Nanobody design against a Parasutterella phage tail assembly protein

The site on this phage tail assembly protein from Parasutterella posed a mixed chemical problem. Its helices and neighbouring loops set lysines, an arginine and a glutamate among leucines, a proline and exposed backbone groups. A binder had to cover the nonpolar parts without leaving charges or hydrogen-bonding groups buried and unpaired.

Target sequence: MELVYPLKFGEETITNIEFKRPKQKLIRKLGYPFALKEDGEVRFFPDIVARYISELAALPMSVVDEMDAEDVLSASAEIVSFFGKDRPMVS

Starting nanobody (VHH, 117 residues): QVQLVESGGGLVQPGGSLRLSCAASRSITDDYTVGWYRQAPGKERESVASHFYSGNIYYADSVKGRFTISRDNAKNTVYLQMNSLKPEDTAVYYCTTEDLSTGEDSWGQGTQVTVSS

Structure prediction before any mutation:
């Protein structure tokens, strides 16, 4: 995903982050980063989301903690999509 | 808590190689993110390489292609193979671990690497 607010890490400027798909080992360790409410609304768990971002994008937590809220929300939505919310069926 | 002891540092000429080792006092299984940081005189500490719990690996751009992080969980040891060393790599190198569940960090005392002709 493209960052709206680039991150600085040492001498590097990070403008884009790429998430790998989570596997059961990570899910079992961290739990799900979201829950569905009765009305179908998604509730994110910010502490779990942050650890998913760190692990799936290979970014230290110190860098993840500097992400803008807009980018965190976008990352949260992308991470949730790995759990099949809007993904077409794969044969 | 994990106790970490680095070794393998020293003086090397530009273009040389060193292999840093980090012995852990207890098991550093797949449940830990492990990494190497460095701090040059007058500079802030920077991440050099990290091996994440998920298996993802990070390298700083300045070392990518020259440095390799690895770990041997059976020996409770983390390695940093440093090839094609440059004077800019001169720093104290620290081994780190992070418990993914608690976020607690452990740091070694550091080992000096000096790259000079």
């Amino acid at each position: 995903m493209e960052l709206v607010y680039p991150l600085k890490f040492g001498e590097e400027t990070i403008t884009n982050i790429e998430f790998k798909r989570p596997k059961q080992k990570l899910i079992r360790k961290l739990g799900y980063p979201f829950a569905l409410k009765e009305d179908g609304e998604v509730r994110f768990f910010p502490d779990i989301v942050a650890r998913y971002i760190s692990e799936l994008a290979a970014l230290p937590m110190s860098v993840v903690d500097e992400m803008d809220a807009e980018d965190v929300l976008s990352a949260s939505a992308e991470i949730v999509s790995f759990f099949g919310k809007d993904r077409p069926m794969v044969s | 808590q994990v106790q970490l002891v680095e070794s393998g540092g020293g003086l090397v000429q530009p273009g040389g190689s060193l292999r840093l080792s980090c012995a852990a006092s207890r098991s550093i299984t797949d449940d830990y993110t492990v990494g190497w940081y460095r701090q040059a005189p007058g500079k802030e500490r920077e991440s050099v390489a990290s091996h994440f719990y998920s298996g993802n690996i990070y390298y700083a751009d300045s070392v990518k292609g020259r440095f390799t992080i690895s770990r041997d969980n059976a020996k409770n040891t983390v390695y940093l193979q440093m090839n094609s060393l440059k004077p800019e790599d001169t720093a104290v190198y620290y081994c780190t671990t992070e418990d993914l569940s608690t976020g607690e960090d452990s740091w070694g005392q550091g080992t000096q690497v000096t790259v000079s002709s």

Nothing was measured: all structures and binding effects were computational predictions. Residues are numbered sequentially along each chain, with no antibody numbering scheme.

At the start, the binder's CDR1 aspartates paired with target Lys25 and Lys29. CDR2 lay across target Glu55 and the loop from Ala58 to Pro60, while CDR3 reached target Lys29, Leu30 and Arg51. Each mutant was made from, and compared with, the best design so far, called the parent sequence.

Mutant 1. Relative to the parent sequence, F52R+G103R made a poorer predicted binder. In CDR2, Phe52 had rested on target Ser54, Glu55, Ala58, Leu59 and Pro60, while Gly103 in CDR3 only grazed target Arg51. The mutant could not be placed reliably. Either arginine might have been responsible, one facing a largely nonpolar patch and the other a like charge.

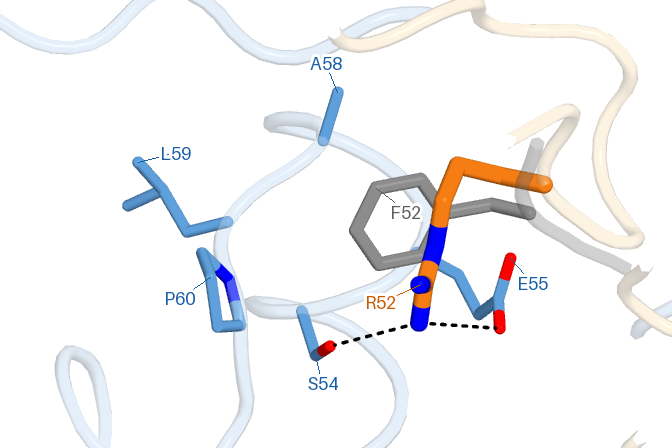
F52R beside target Ser54, Glu55 and Ala58 to Pro60, with the old side chain gray, the new one orange and target residues blue. Each close-up shows one of several predicted models, with close polar atoms joined by dashes; the discussion ignores those that don't recur across predictions.

Mutant 2. As far as predicted binding went, F52V+S101L was detrimental, and again no dependable pose emerged. Valine kept position 52 nonpolar but probably could not span the ring's patch. The CDR3 swap, at a serine that had hardly met target Lys29, could also have contributed.

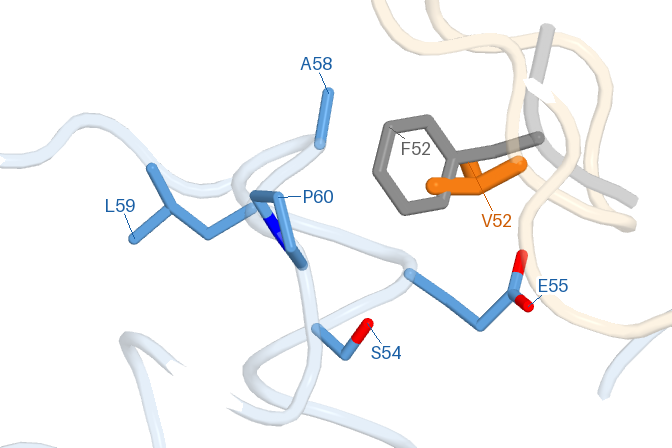
F52V with target Ser54, Glu55, Ala58, Leu59 and Pro60.

Mutant 3. Predicted binding after Y58R+G103S improved greatly. Binder Tyr58 had simply leaned on target Phe9. Arginine kept that contact, reached target Ala58 and Leu59, and hydrogen-bonded to the backbone of Ala57 and Ala58, whose carbonyls suit its hydrogen-bond donors. Binder Ser103 added a hydrogen bond to target Arg51. Either swap could have driven the gain, and both entered the parent sequence.

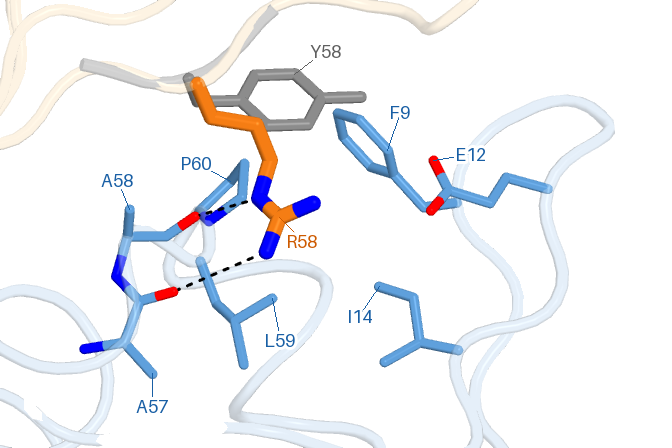
Y58R with target Phe9, Glu12, Ile14 and Ala57 to Pro60.

Mutant 4. The S50K+Y53F+N56L+L100I variant gained predicted affinity. In CDR2, Leu56 traded asparagine's hydrogen bonds for packing against the target's Lys20, Leu56 and Ala58. Phe53 kept tyrosine's contacts with target Lys25, Leu26 and Lys29, and Lys50 stayed marginal near target Pro60. In CDR3, Ile100 settled against target Lys29, Leu30, Arg51 and Glu55, where leucine had by then barely made contact. Better nonpolar coverage was a plausible cause, and all four swaps were carried forward.

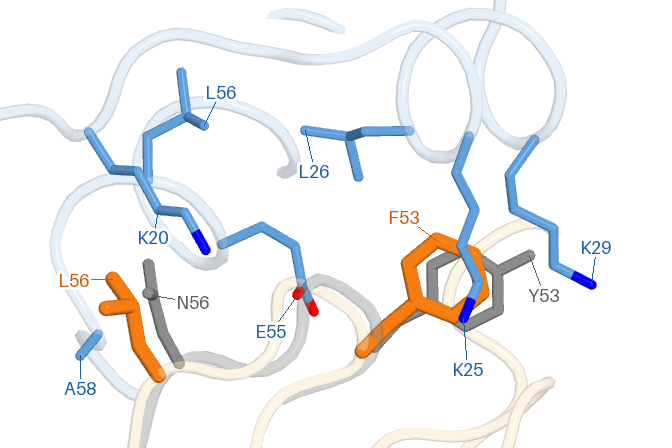
Y53F+N56L with target Lys20, Lys25, Leu26, Lys29, Glu55, Leu56 and Ala58.

Mutant 5. S54P+E98P made a far poorer predicted binder than the parent sequence, with no trustworthy pose. Binder Ser54 had hydrogen-bonded to target Lys20 and Glu55, and binder Glu98 had formed a salt bridge with target Arg51. Proline lacks a backbone NH, a hydroxyl and a charge, so both anchors were probably compromised.

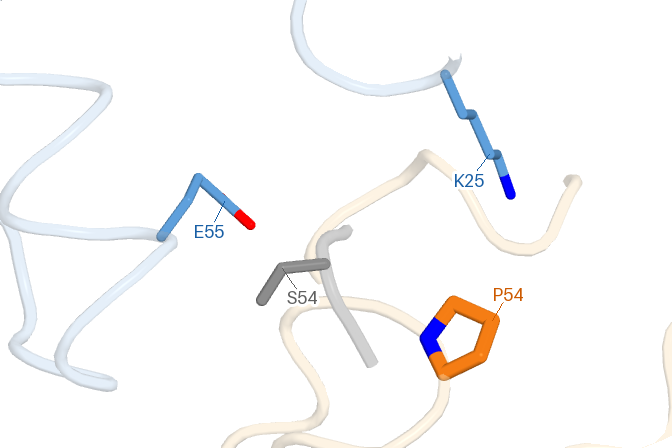
S54P laid onto the earlier design's pose, with target Lys25 and Glu55.

Mutant 6. For modelled binding, F52V+L56F+E98L+S101T was strongly detrimental. The swaps shrank the binder's ring at 52, enlarged its well-packed Leu56, removed its charge partner for target Arg51 and added a branch beside target Lys29. With no reliable pose, their effects could not be separated.

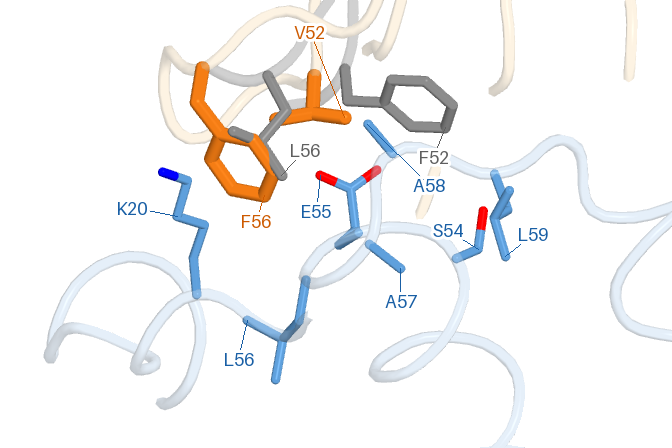
F52V+L56F with target Lys20 and Ser54 to Leu59.

Mutant 7. Predicted binding after E98V+S101D fell sharply. Binder Val98 made no lasting contact in place of the salt bridge to target Arg51. Binder Asp101 still touched target Lys29 and gained a backbone hydrogen bond to Arg51, but an acid at this position apparently did not make up for the one removed.

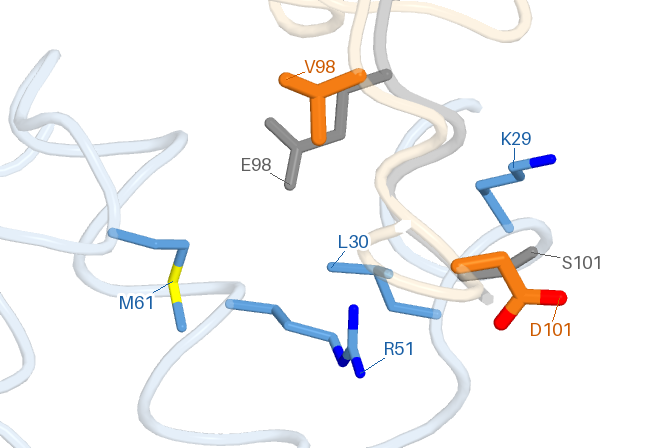
E98V+S101D with target Lys29, Leu30, Arg51 and Met61.

Mutant 8. The L56F+Y59L variant lost much of its predicted affinity. Binder Phe56 touched only target Lys20, giving up the target's Leu56 and Ala58, and the binder's nearby Ser54 lost backbone-mediated bonds to Lys20 and Glu55. Position 59 only skimmed target Phe9 before and after, so a poorly fitting ring seemed the likelier cause.

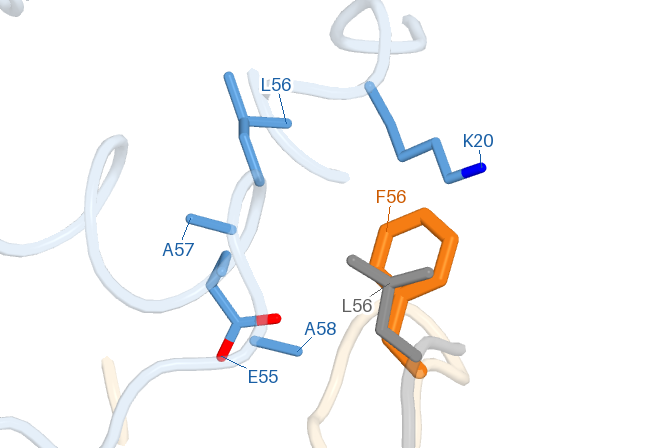
L56F with target Lys20 and Glu55 to Ala58.

Mutant 9. Against the parent sequence, T33S+F53L+R58L+D99N gave a weaker predicted binder. Binder Leu58 packed on target Phe9 and Pro60, but lacked arginine's bond to the Ala58 backbone and the salt bridge it had by then formed with Glu12. Binder Leu53 lost the ring's packing, Ser33 the hydrogen bond to target Glu55, and Asn99 the salt bridge to target Lys29. No single loss could be blamed.

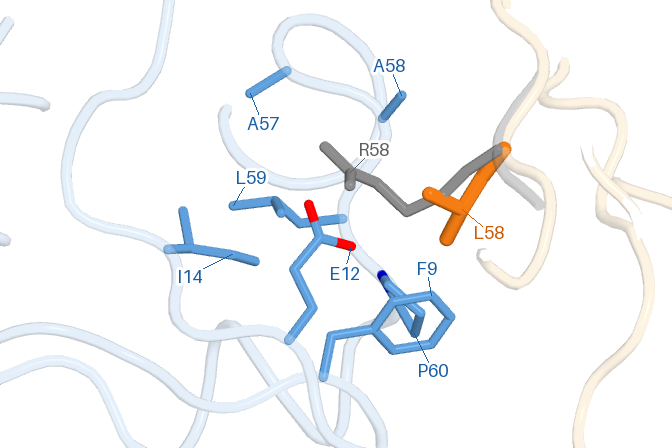
R58L with target Phe9, Glu12, Ile14 and Ala57 to Pro60.

Mutant 10. In terms of expected binding, F53Y+I100H was highly detrimental. Binder Tyr53 matched phenylalanine's contacts, and His100 kept isoleucine's while adding a hydrogen bond to target Glu55. However, binder Glu98 parted from target Arg51, and binder Ser101 from target Lys29. The imidazole may have unsettled CDR3, although the contacts hardly explained so large a drop.

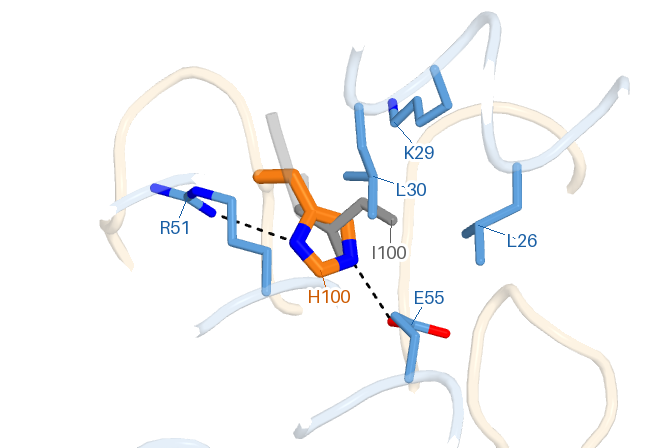
I100H with target Leu26, Lys29, Leu30, Arg51 and Glu55.

Mutant 11. Modelled binding after S54Q+Y59M was greatly reduced. Binder Gln54 reached the backbone of target Arg21 and Lys23 but abandoned serine's side-chain bonding to Glu55, while Met59 stayed peripheral. The binder's Glu98 and Ile100 also lost their side-chain contacts with target Arg51. The new bonds seemed a poor exchange for serine's close fit.

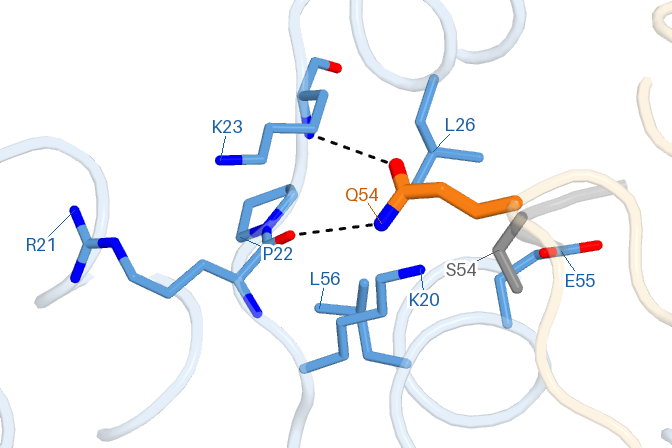
S54Q with target Lys20 to Lys23, Leu26, Glu55 and Leu56.

Mutant 12. The I100T+S101T variant lost predicted affinity. Smaller and more polar, binder Thr100 no longer packed against target Leu30 or Arg51. Binder Thr101 added a backbone bond to Arg51, but the salt bridges from binder Glu98 and Asp99 disappeared, suggesting a less well seated CDR3.

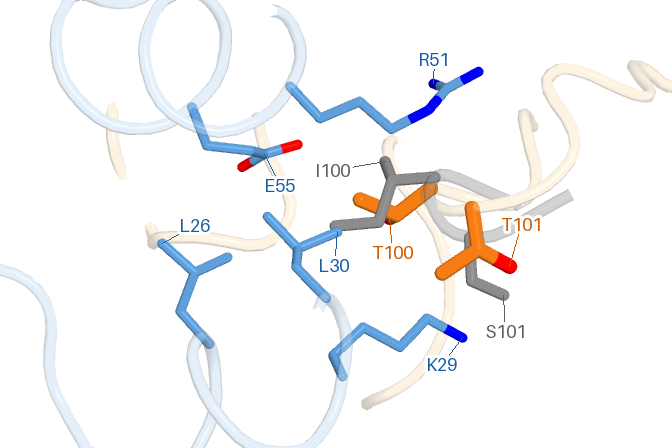
I100T+S101T with target Leu26, Lys29, Leu30, Arg51 and Glu55.

Mutant 13. Compared with the parent sequence, E98I+I100A made a poorer predicted binder. Binder Ile98 found no stable contact, and Ala100 retained only its backbone bond to target Arg51. Charge pairing and packing were lost together, and either could have accounted for the decline.

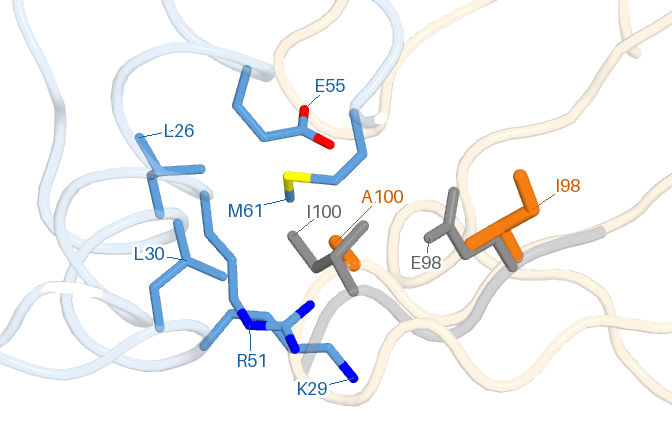
E98I+I100A with target Leu26, Lys29, Leu30, Arg51, Glu55 and Met61.

Mutant 14. For predicted binding, F53L+L56M was unfavorable. Binder Leu53 kept its backbone bond to target Glu55 but again failed to cover Lys25, Leu26 and Lys29. Binder Met56 held target Lys20 and Ala58 but lost the target's Leu56. Staying hydrophobic was apparently not enough without the matching shapes.

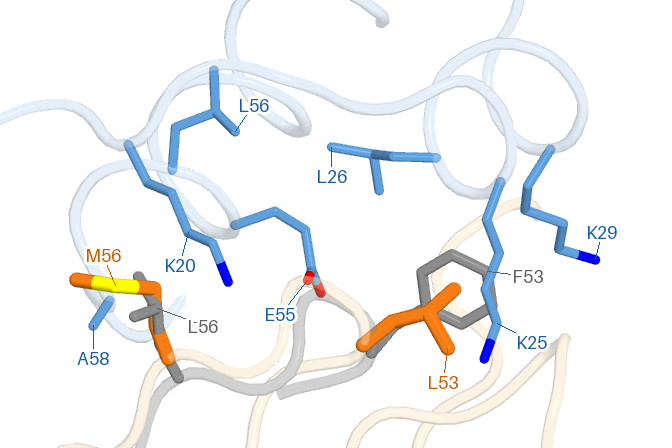
F53L+L56M with target Lys20, Lys25, Leu26, Lys29, Glu55, Leu56 and Ala58.

Mutant 15. Expected binding after D30P+S54E was reduced. In CDR1, Pro30 lost aspartate's backbone bond to target Lys25. Binder Glu54 gained packing and a salt bridge to target Lys20, but like glutamine it gave up serine's side-chain bonding to target Glu55. It also brought a like charge beside that glutamate.

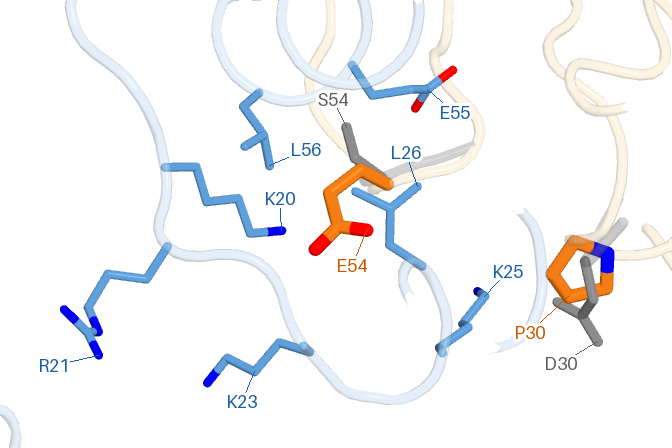
D30P+S54E with target Lys20, Arg21, Lys23, Lys25, Leu26, Glu55 and Leu56.

Mutant 16. The L56Y+D99S variant suffered a large loss of predicted affinity. Binder Tyr56 behaved like phenylalanine, touching only target Lys20 while binder Ser54 lost the same two bonds. That repetition pointed to the ring, although binder Ser99 also forfeited the salt bridge to target Lys29.

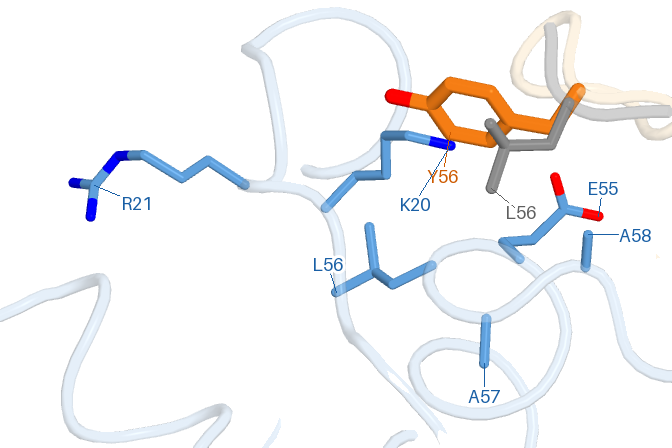
L56Y with target Lys20, Arg21 and Glu55 to Ala58.

Mutant 17. Relative to the parent sequence, L56W+I100E made a much poorer predicted binder, whose placement was uncertain. Tryptophan was probably too bulky for the spot that binder Leu56 had filled. Glutamate put a charge where binder Ile100 had packed against target Leu30 and Glu55, among others.

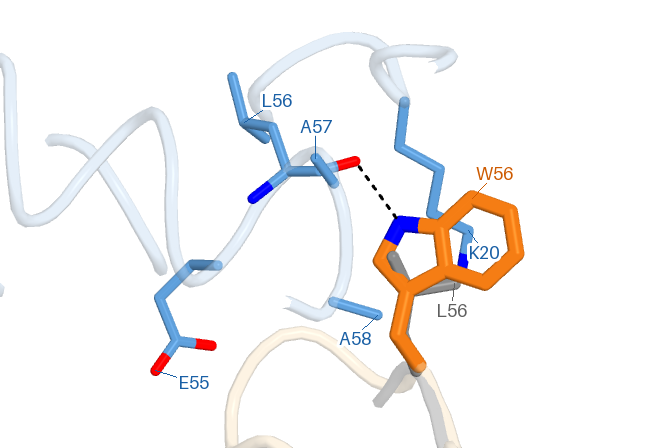
L56W with target Lys20 and Glu55 to Ala58.

Mutant 18. As far as modelled binding went, R58K+I100V was detrimental. Binder Lys58 retained target Phe9 and the Glu12 salt bridge but lost Ala58 and its backbone bond. Binder Val100 stopped packing against target Arg51, which also lost its pairing with binder Glu98. Even these conservative swaps seemed to sacrifice useful reach.

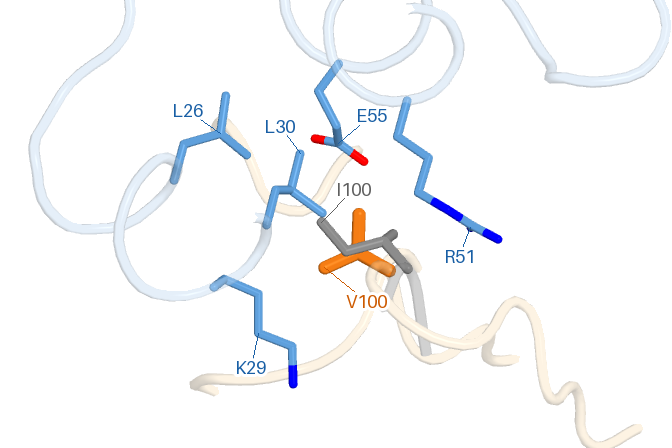
I100V with target Leu26, Lys29, Leu30, Arg51 and Glu55.

Mutant 19. Predicted binding after D31K+S101Q improved. Binder Gln101 kept serine's contact with target Lys29 and added a hydrogen bond to its backbone, plausibly through its longer reach. Binder Lys31 made no persistent contact, where aspartate had made little. Binder Asp30 replaced Asp99 as the salt-bridge partner of Lys29, and binder Phe53 gained a backbone bond to target Lys25. Neither swap was isolated, and both were kept.

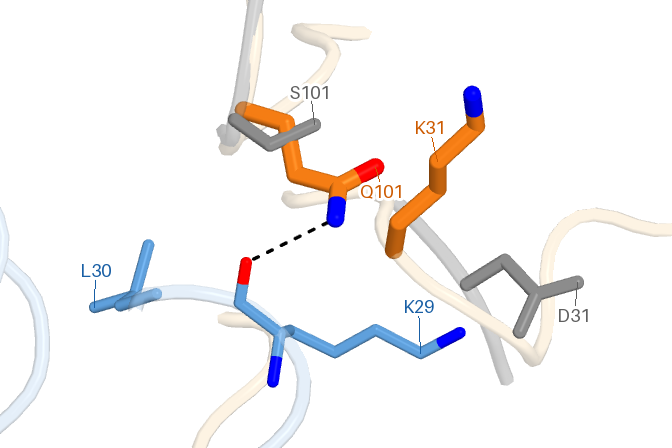
D31K+S101Q with target Lys29 and Leu30.

Mutant 19 was the best design overall. It carried D31K+S50K+Y53F+N56L+Y58R+L100I+S101Q+G103S, had a confidently modelled interface and was predicted to bind far better than the starting nanobody.

Final sequence: QVQLVESGGGLVQPGGSLRLSCAASRSITDKYTVGWYRQAPGKERESVAKHFFSGLIRYADSVKGRFTISRDNAKNTVYLQMNSLKPEDTAVYYCTTEDIQTSEDSWGQGTQVTVSS

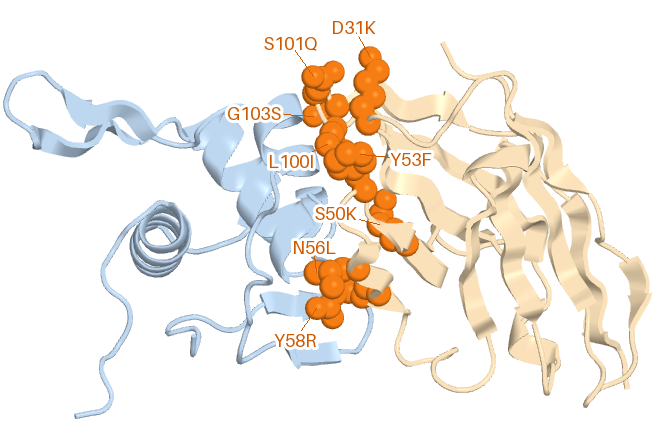
The final complex, with the target pale blue, the binder pale orange and side chains that differ from the start as orange spheres.

Because swaps always came in groups, the preferences at individual positions remained inferences. The predictions favored a binder whose CDR2 carried much of the interface. This meant phenylalanine at 52 over the target's Ala58 to Pro60 loop, an aromatic ring at 53 against target Lys25, Leu26 and Lys29, and a small serine at 54 bonded to target Glu55. Leucine suited 56, against the target's Lys20, Leu56 and Ala58. Arginine suited 58, where it joined target Phe9, Glu12 and the Ala58 backbone.

In CDR3, the predictions favored Glu98, Ile100 and Ser103 around target Arg51, with Gln101 reaching the backbone of target Lys29. In CDR1, Asp30 paired with that lysine and Thr33 hydrogen-bonded to target Glu55. They disfavored designs with a ring at 56, a ring removed from 52 or 53, proline or longer side chains at 54, a smaller or more polar residue at 100, or no acid at 98. New hydrogen bonds and salt bridges did not rescue predicted binding when these anchors were lost.